Engineer: The target is magnesium-dependent phosphatase-1 from Sulfolobaceae. The site spans helices, strands and loops, mixing hydrophobic and charged side chains, and the binder is an antibody Fv.

Target: MIKIVVFDADKTLWDHYNISIFKKPYKLINENSIEDSEGNRLTLFPEVRDTLKSLKDMGLFIGLATWNLPEKTYEILDLLKIREYFDIITSKDYPFKFIFIAEIIDKMREKGIYLKPDEIMFIDDRRVHFGNTWLYLGNIKCLEMWSDIIHHKQILEKIKSF

Starting design: VH: EVQLVQSGAEVKKPGESLKISCKGSGYDVDYSNIGWVRQMPGKGLEWMGMIAYYNGATRYSPSFQGQVTISADKSITTAYLQWSSLKASDTAMYYCARIKGYNVVDDDFPWGQGTLVTVSS VL: DIVMTQTPLSSPVTLGQPASISCRSSQSVVEDFTYTFLSWLQQRPGQPPRLLIYKVSNRASGVPDRFSGSGAGTDFTLKISRVEAEDVGVYYCMQNDLGLYTFGGGTKVEIK

Structure prediction before any mutation:
């Protein structure tokens, strides 16, 4: 049974490929969209907000593993009003995604929450991250966004099938 | 119209076992967790632990870990609190409460009426 | 484990006067986790607890506007601007740490 879902951010939660290029100040265009000082925009994918809420309502933990600086990540999540859905965030300018998942596992263990690999779902738009995740962390349920899942509500279906 | 109805009051002797229940209605079990709360006579509230109906996962407060068992039967929307061997110090009111998920983020936080457990020789 | 410390333990107040209840957590989890959710409960004599405030400052349905919550980090406050006879009871703060809840010790509000 799945106990935690770990998301990537860029191209998984929102449509922009790399928020590291965004320049302050940021402003909310509508409840789901942000624009930076240079006209760069991102928009949450349509089902993201409802899916995060449903995962929380099921009593699952939600993590974020993103290759972005933490200050930028937190500010964007706060503007979009979705930060409260994430129980743990690993946001670093770091090249290896599996290290972020390992940090999530370790920090949850420090809180007395012991996660087996098959209780962890990892969702990323780039399948290239899954090989090292399996190699170093075991049988984690890795799903490629826009391939294994083509819209976010399917995550709920995948969770129930495991 | 969420309702939580707890089993009736119990009078027990030390060493006896006991299983009390919390039957819910008016909510989707896959989106519900049941917490158990102890209130000893004249004392405050103590969180005992919680169970998620979806996956049966439990998390106990440290002082209750190993002292009680929290379980659920999703098919009848019922959560249970169980002792294998009661002590006089288990005399208390026991409440169940339903949380959608495990964070209280809205006003949908109903409580049962309570079950009084009295343990005396 | 997070310990929640409430003060005062007892708050006798004259009808129509304000009451203020403080809740302090032993540590903040903000750096490791994004948020801790703080709630306030009311337990009237002979009744189960009921939710007053969720997410620090949001009043539950049917809770009068004389109740307000505030705070951040480790320090939180419940205020009753004008205490009424129906407000007699015990008030608890409640905090969640990844599915592990803890209560404050309670504050008894009574009319003097």
């Amino acid at each position: 049974m799945i106990k935690i879902v770990v998301f990537d951010a860029d191209k998984t939660l929102w449509d922009h490929y790399n928020i590291s290029i965004f320049k302050k100040p940021y402003k909310l265009i509508n409840e789901n969209s942000i624009e930076d000082s240079e006209g760069n925009r991102l928009t949450l994918f349509p089902e993201v907000r409802d899916t995060l809420k449903s995962l929380k309502d099921m009593g699952l933990f939600i993590g974020l593993a993103t290759w972005n600086l933490p200050e930028k990540t937190y500010e964007i999540l706060d503007l979009l009003k979705i930060r409260e859905y994430f129980d743990i965030i690993t946001s670093k300018d770091y090249p290896f995604k599996f290290i972020f998942i390992a940090e999530i596992i370790d920090k949850m263990r420090e809180k007395g929450i012991y996660l087996k690999p098959d209780e962890i779902m990892f969702i990323d738009d780039r399948r290239v991250h899954f090989g090292n995740t399996w190699l170093y962390l075991g049988n984690i349920k890795c799903l490629e966004m826009w391939s294994d899942i083509i819209h976010h509500k399917q995550i709920l279906e995948k969770i129930k099938s495991f | 119209e969420v309702q939580l109805v707890q089993s009736g009051a119990e009078v027990k002797k030390p060493g006896e076992s006991l299983k009390i229940s919390c039957k819910g209605s008016g909510y989707d079990v896959d989106y519900s967790n049941i917490g158990w709360v102890r209130q000893m006579p004249g004392k405050g509230l103590e969180w005992m632990g919680m169970i998620a109906y979806y996956n049966g996962a439990t998390r106990y407060s440290p002082s209750f870990q190993g002292q009680v068992t929290i379980s659920a039967d999703k098919s009848i929307t019922t959560a249970y609190l169980q002792w294998s061997s009661l002590k006089a110090s288990d005399t208390a009111m026991y409440y169940c409460a339903r949380i959608k998920g495990y964070n209280v983020v809205d006003d949908d936080f109903p409580w049962g009426q309570g079950t009084l457990v009295t343990v005396s020789s | 484990d997070i310990v929640m410390t409430q003060t005062p333990l007892s708050s006798p107040v004259t009808l129509g006067q304000p009451a203020s209840i403080s809740c302090r957590s032993s540590q903040s989890v903000v750096e490791d986790f994004t948020y801790t959710f703080l709630s306030w409960l009311q337990q009237r004599p002979g009744q189960p607890p009921r939710l007053l405030i969720y997410k620090v400052s949001n009043r539950a349905s049917g809770v009068p506007d004389r109740f307000s919550g505030s705070g951040a980090g480790t320090d939180f406050t419940l205020k009753i601007s004008r205490v009424e006879a129906e407000d007699v009871g015990v008030y608890y703060c409640m905090q969640n740490d990844l599915g592990l809840y803890t209560f404050g010790g309670g504050t008894k509000v009574e009319i003097k």

Analyst: All structures and binding effects here are computed estimates, untested by experiment. Numbering runs sequentially along each chain. HC and LC mark the binder's heavy and light chains; unprefixed residues are the target's.

Engineer: Take HC G101→A with LC F33→I. The glycine makes a backbone hydrogen bond with D57, and the phenylalanine rests against I88 and K111.

Analyst: Predicted affinity falls sharply, and no reliable binding mode emerges. The added methyl may strain the loop, or the ring may be missed.

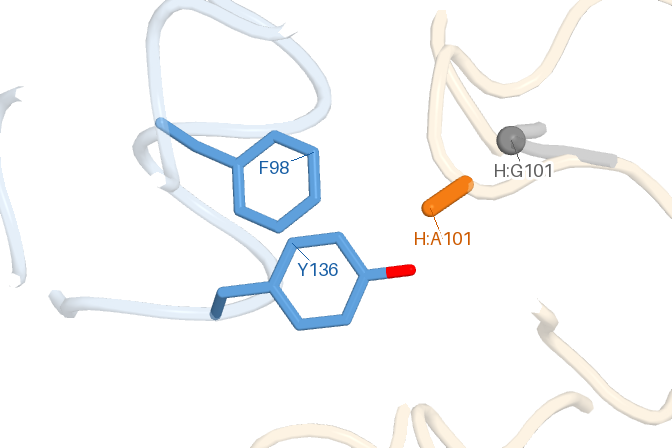
HC G101→A near target F98 and Y136, with the old binder overlaid on the new pose (old side chain gray, new orange, target blue). Throughout, dashed lines are the polar contacts of just the one model drawn; the text follows the consensus of the predictions, so the two can differ.

Engineer: What about HC Y31→A, HC Y102→A and LC L98→I? The first tyrosine touches S54, D57 and M58, the second hydrogen-bonds to K56 and D87, and the leucine's neighbors include F61, M108 and I113.

Analyst: This is expected to be a much weaker binder, and its placement is uncertain. Removing two rings probably costs considerable packing, though no change is isolated.

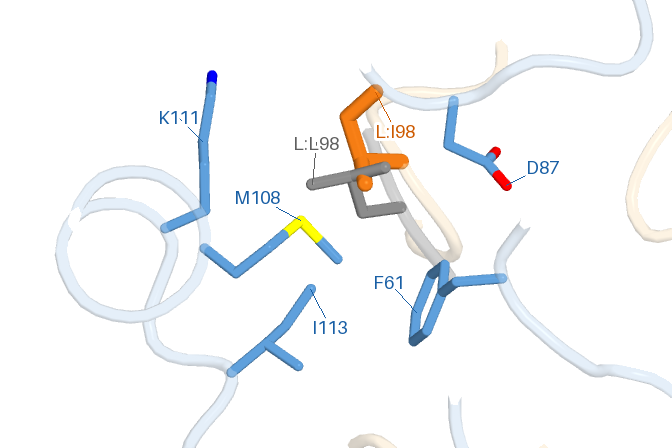
LC L98→I among target F61, D87, M108, K111 and I113.

Engineer: And HC N103→S, where the asparagine grazes K56 and D87?

Analyst: Predicted affinity hardly moves, so the starting design stays the running best. Serine makes no lasting contact, while LC D32 gains contacts with I89 and K107. The asparagine seems dispensable.

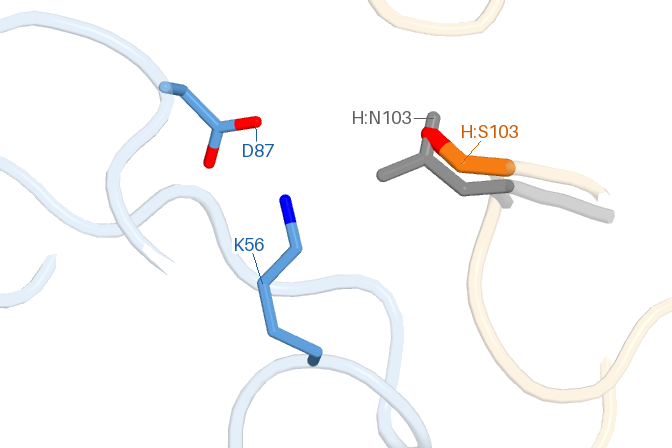
HC N103→S beside target K56 and D87.

Engineer: Suppose HC N103→S comes with HC Y54→F. That tyrosine lies against M1, M58, L60 and I159, hydrogen-bonding to the I159 backbone.

Analyst: Predicted affinity rises, and both changes carry forward. Phenylalanine contacts M1, M58, I159 and K160, and serine now hydrogen-bonds to K56 and D87. Since serine alone is neutral, this largely hydrophobic patch may prefer a ring without the hydroxyl, or the changes may cooperate.

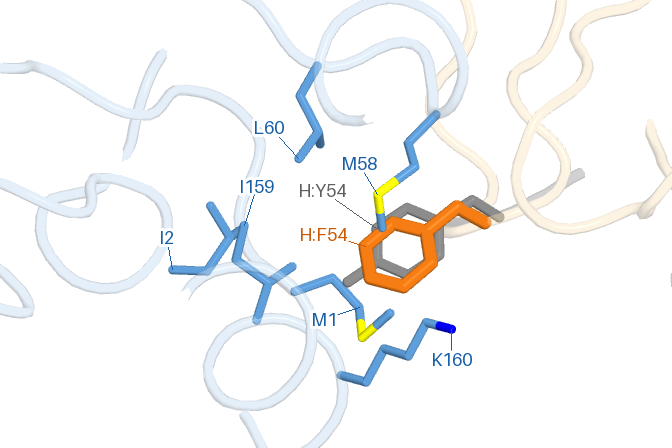
HC Y54→F among target M1, M58, L60, I159 and K160.

Engineer: Next come HC Y31→H, HC N55→E and LC L98→D. The tyrosine meets S54, D57 and M58, the asparagine bonds to the I2 backbone, and the leucine touches F61, D87, K111 and I113.

Analyst: The variant is expected to bind far more weakly, with no dependable pose. Placing a carboxylate beside hydrophobic F61 and acidic D87 is one plausible cause.

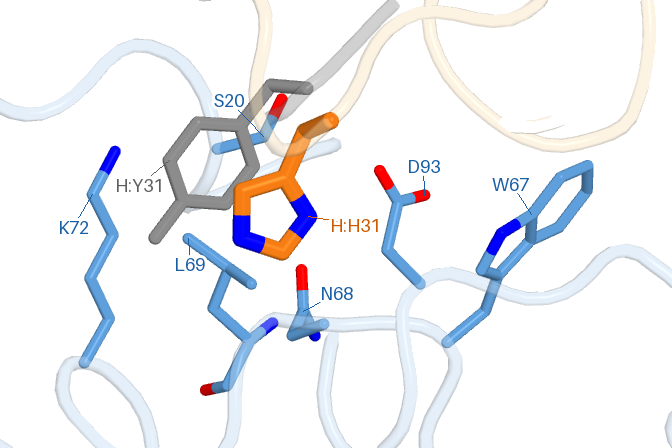
HC Y31→H near target W67, N68 and L69, with the old binder overlaid on the new pose.

Engineer: What if that asparagine and leucine become aromatic, with HC N55→Y and LC L98→F?

Analyst: Predicted affinity falls. Yet tyrosine keeps the I2 bond and adds one to the I159 backbone, phenylalanine adds I88 and M108, and HC K100 gains a salt bridge with D57. These contacts don't explain the decline.

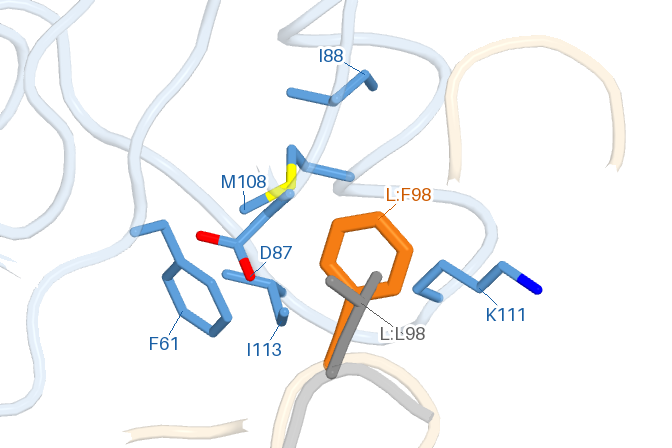
LC L98→F among target F61, D87, I88, M108, K111 and I113.

Engineer: How about HC S32→K with LC E31→L? The serine shares a backbone hydrogen bond with D57; the glutamate has no regular partner.

Analyst: Predicted affinity is about level, and neither is kept. Lysine only brushes D57, while leucine settles against Y74, so a loss and a gain may cancel.

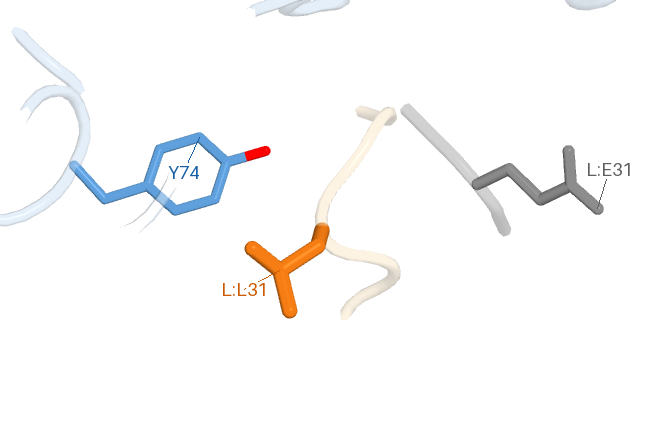
LC E31→L near target Y74, with the old binder overlaid on the new pose.

Engineer: And HC F54→L with LC E31→D? The ring covers M1, M58, I159 and K160, while the glutamate remains unengaged.

Analyst: That is expected to be a weaker binder. Leucine retains only M58, and aspartate scarcely reaches Y74. The smaller side chain probably cannot span the ring's patch.

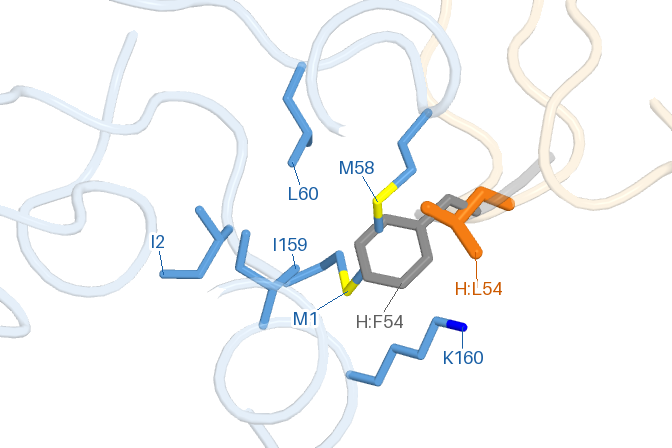
HC F54→L among target M1, M58, I159 and K160.

Engineer: What does HC A52→V do? This CDR-H2 alanine lightly touches M58 and G59.

Analyst: It raises predicted affinity and joins the running best. Valine sits against G59, although LC F37 loses contact with E84. Glycine leaves its backbone accessible, and valine's extra methyls plausibly fill the space above it.

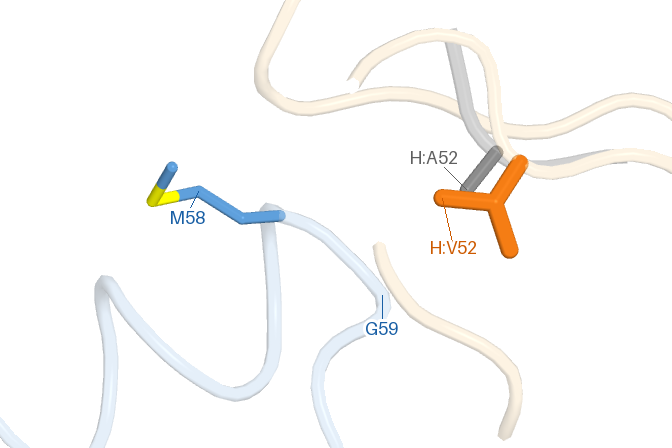
HC A52→V beside target M58 and G59.

Engineer: Now HC S32→K alone, with the serine here just skimming D57?

Analyst: Predicted affinity drops steeply. Lysine finds no stable partner, and LC T34 loses its hydrogen bond to the F86 backbone. A long side chain may disturb the fit; its earlier tolerance could reflect the accompanying LC E31→L or the smaller HC A52.

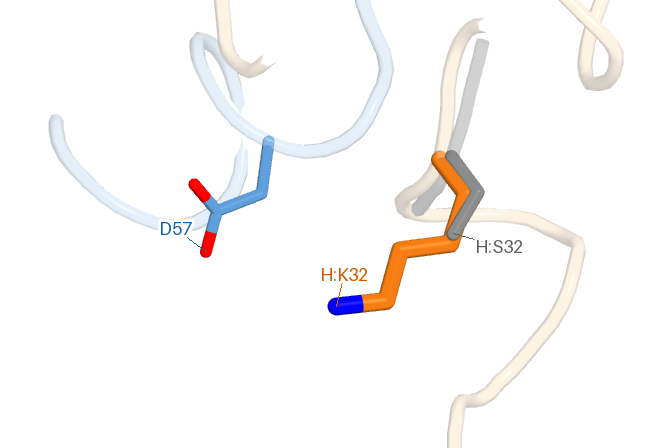
HC S32→K beside target D57.

Engineer: Consider HC N33→L, HC Y102→F and LC D32→W. The asparagine grazes D57 through G59, and the tyrosine hydrogen-bonds to K56 and D87. The aspartate pairs backbones with I89 and forms a salt bridge with K107.

Analyst: A much weaker binder is expected, with no trustworthy placement. All three changes remove polar groups, which may leave this charged surface short of partners.

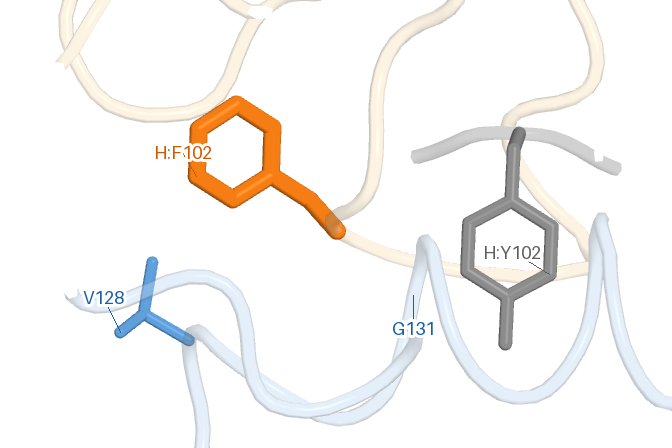
HC Y102→F near target V128 and G131, with the old binder overlaid on the new pose.

Engineer: What about HC Y31→H, HC R59→S and HC K100→R? The tyrosine contacts S54, D57 and M58. The arginine bonds to the K111 backbone and leans on I113, and the lysine lies against D57, near positively charged K53.

Analyst: Predicted affinity falls a long way. Histidine loses S54, serine makes no steady contact, and the new arginine keeps D57 but still faces K53. Either loss could be responsible.

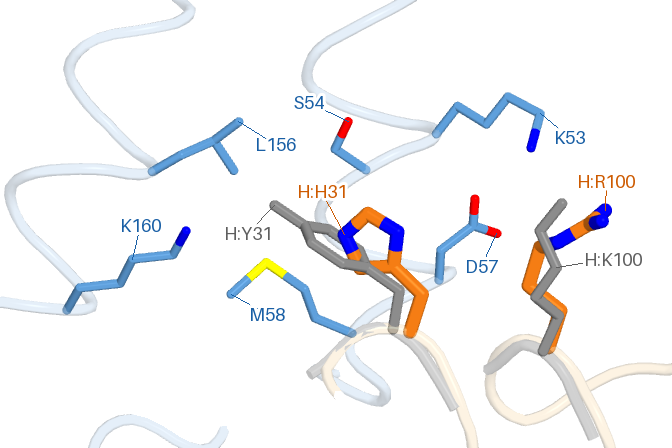
HC Y31→H and HC K100→R near target K53, S54, D57 and M58.

Engineer: And HC I99→V, HC D107→E and HC F109→D? None of these CDR-H3 residues consistently touches the target.

Analyst: This variant is expected to be a stronger binder, and all three changes carry forward. The new residues also make no steady contact, but LC F37 regains E84. An indirect effect on loop shape is possible, with no single change to credit.

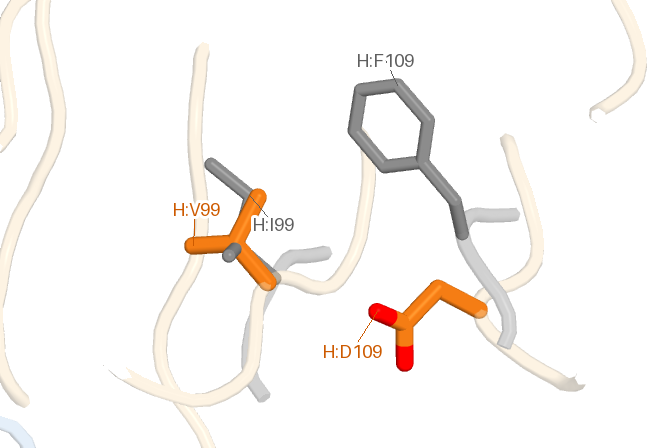
HC I99→V and HC F109→D, with no target residue close enough to draw.

Engineer: Next is HC F54→H with LC F33→D. The first ring spans M1, M58, L60, I159 and K160; the second meets I88, K107 and K111.

Analyst: There is a large fall in predicted affinity. Histidine loses M1 and L60, and aspartate only grazes the target. LC D32 also lets go of I89 and K107, though LC Y35 gains E84. Polar replacements probably suit these nonpolar contacts poorly.

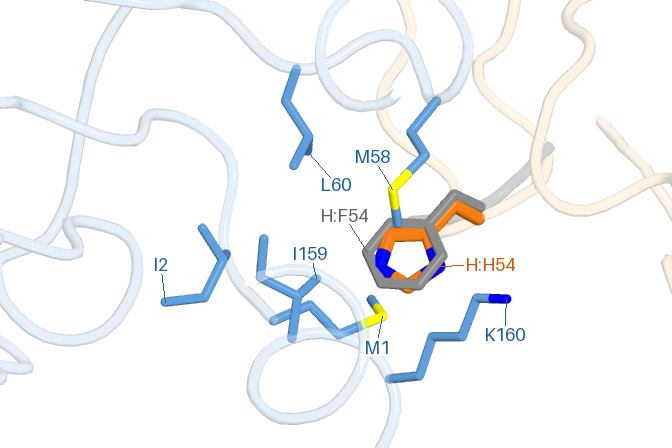
HC F54→H among target M1, M58, L60, I159 and K160.

Engineer: What of HC R59→I alone, replacing the arginine that reaches I113 and the K111 backbone?

Analyst: Predicted affinity falls heavily. Isoleucine merely brushes F61. It lacks arginine's reach and hydrogen-bond donors, which this position appears to need.

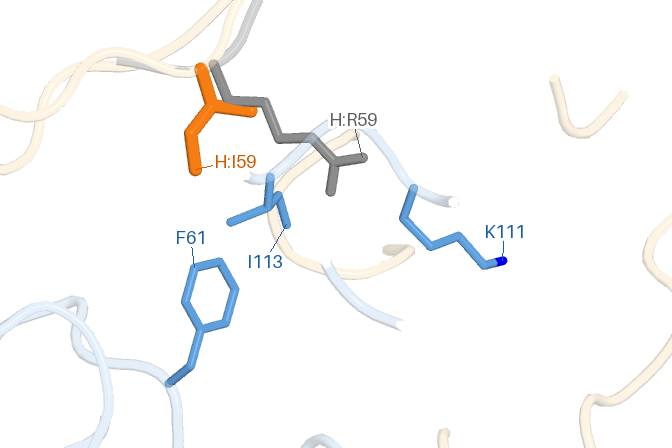
HC R59→I near target F61, K111 and I113.

Engineer: And LC D32→I with LC F37→M? The aspartate engages I89 and K107, and the ring rests on E84.

Analyst: The pair is expected to weaken binding. Isoleucine keeps the I89 backbone bond and touches I88, E103 and K107, but cannot form the salt bridge. Methionine hardly reaches E84, and LC T34 loses its bond to the R83 backbone. The added packing apparently fails to compensate.

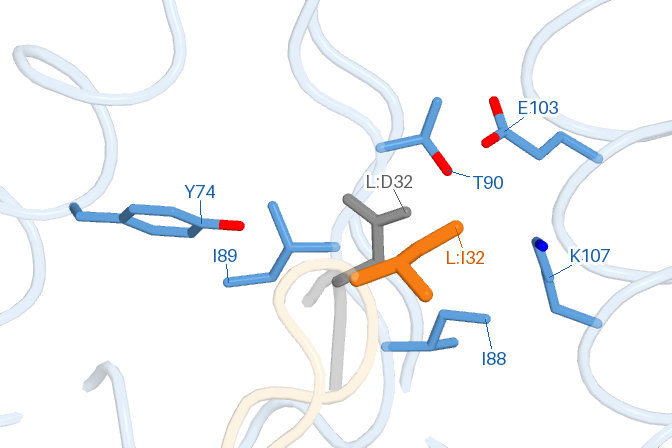
LC D32→I among target I88, I89, E103 and K107.

Engineer: How does LC Y35→S fare, given the tyrosine's faint contact with R83?

Analyst: Predicted affinity is essentially unchanged, and the running best stands. Serine has no persistent contact, suggesting that the ring contributes little.

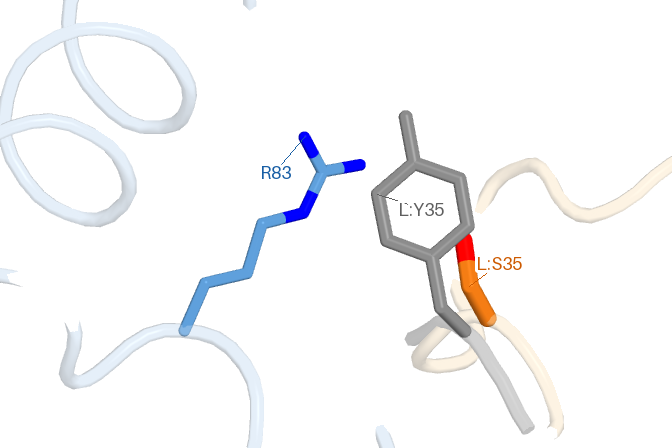
LC Y35→S beside target R83.

Engineer: Which design is best overall?

Analyst: The one carrying HC A52→V, HC Y54→F, HC I99→V, HC N103→S, HC D107→E and HC F109→D. It is expected to be a far stronger binder than the start, with a confidently modeled interface.

Final design: VH: EVQLVQSGAEVKKPGESLKISCKGSGYDVDYSNIGWVRQMPGKGLEWMGMIVYFNGATRYSPSFQGQVTISADKSITTAYLQWSSLKASDTAMYYCARVKGYSVVDEDDPWGQGTLVTVSS VL: DIVMTQTPLSSPVTLGQPASISCRSSQSVVEDFTYTFLSWLQQRPGQPPRLLIYKVSNRASGVPDRFSGSGAGTDFTLKISRVEAEDVGVYYCMQNDLGLYTFGGGTKVEIK

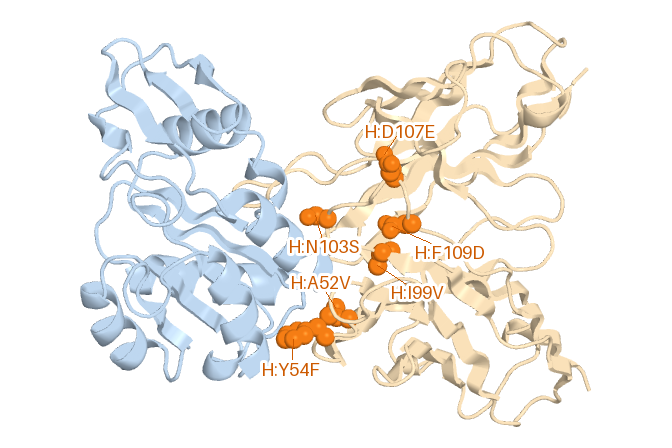
The final complex, with the target pale blue, the binder pale orange and changed side chains as orange spheres.

Engineer: So what does this target want from a binder?

Analyst: The predictions favor nonpolar packing: phenylalanine at HC 54 over M1, M58 and I159, valine at HC 52 against G59, and leucine at LC 98 beside F61. They also favor keeping the rings of HC Y31 and LC F33, though these, like LC L98, are only changed in combinations.

Among polar contacts, HC R59 reaching the K111 backbone has the clearest support. Complementary charges accompany it: LC D32 with K107, LC D97 with K111, LC K55 with E84, HC K100 with D57 and HC D106 with K53. Small residues seem to suit HC 32 and HC 101, where backbones meet.

The predictions argue against shortening HC R59, shrinking the interface rings or putting carboxylates on hydrophobic patches. Extra contacts alone do not guarantee higher predicted affinity.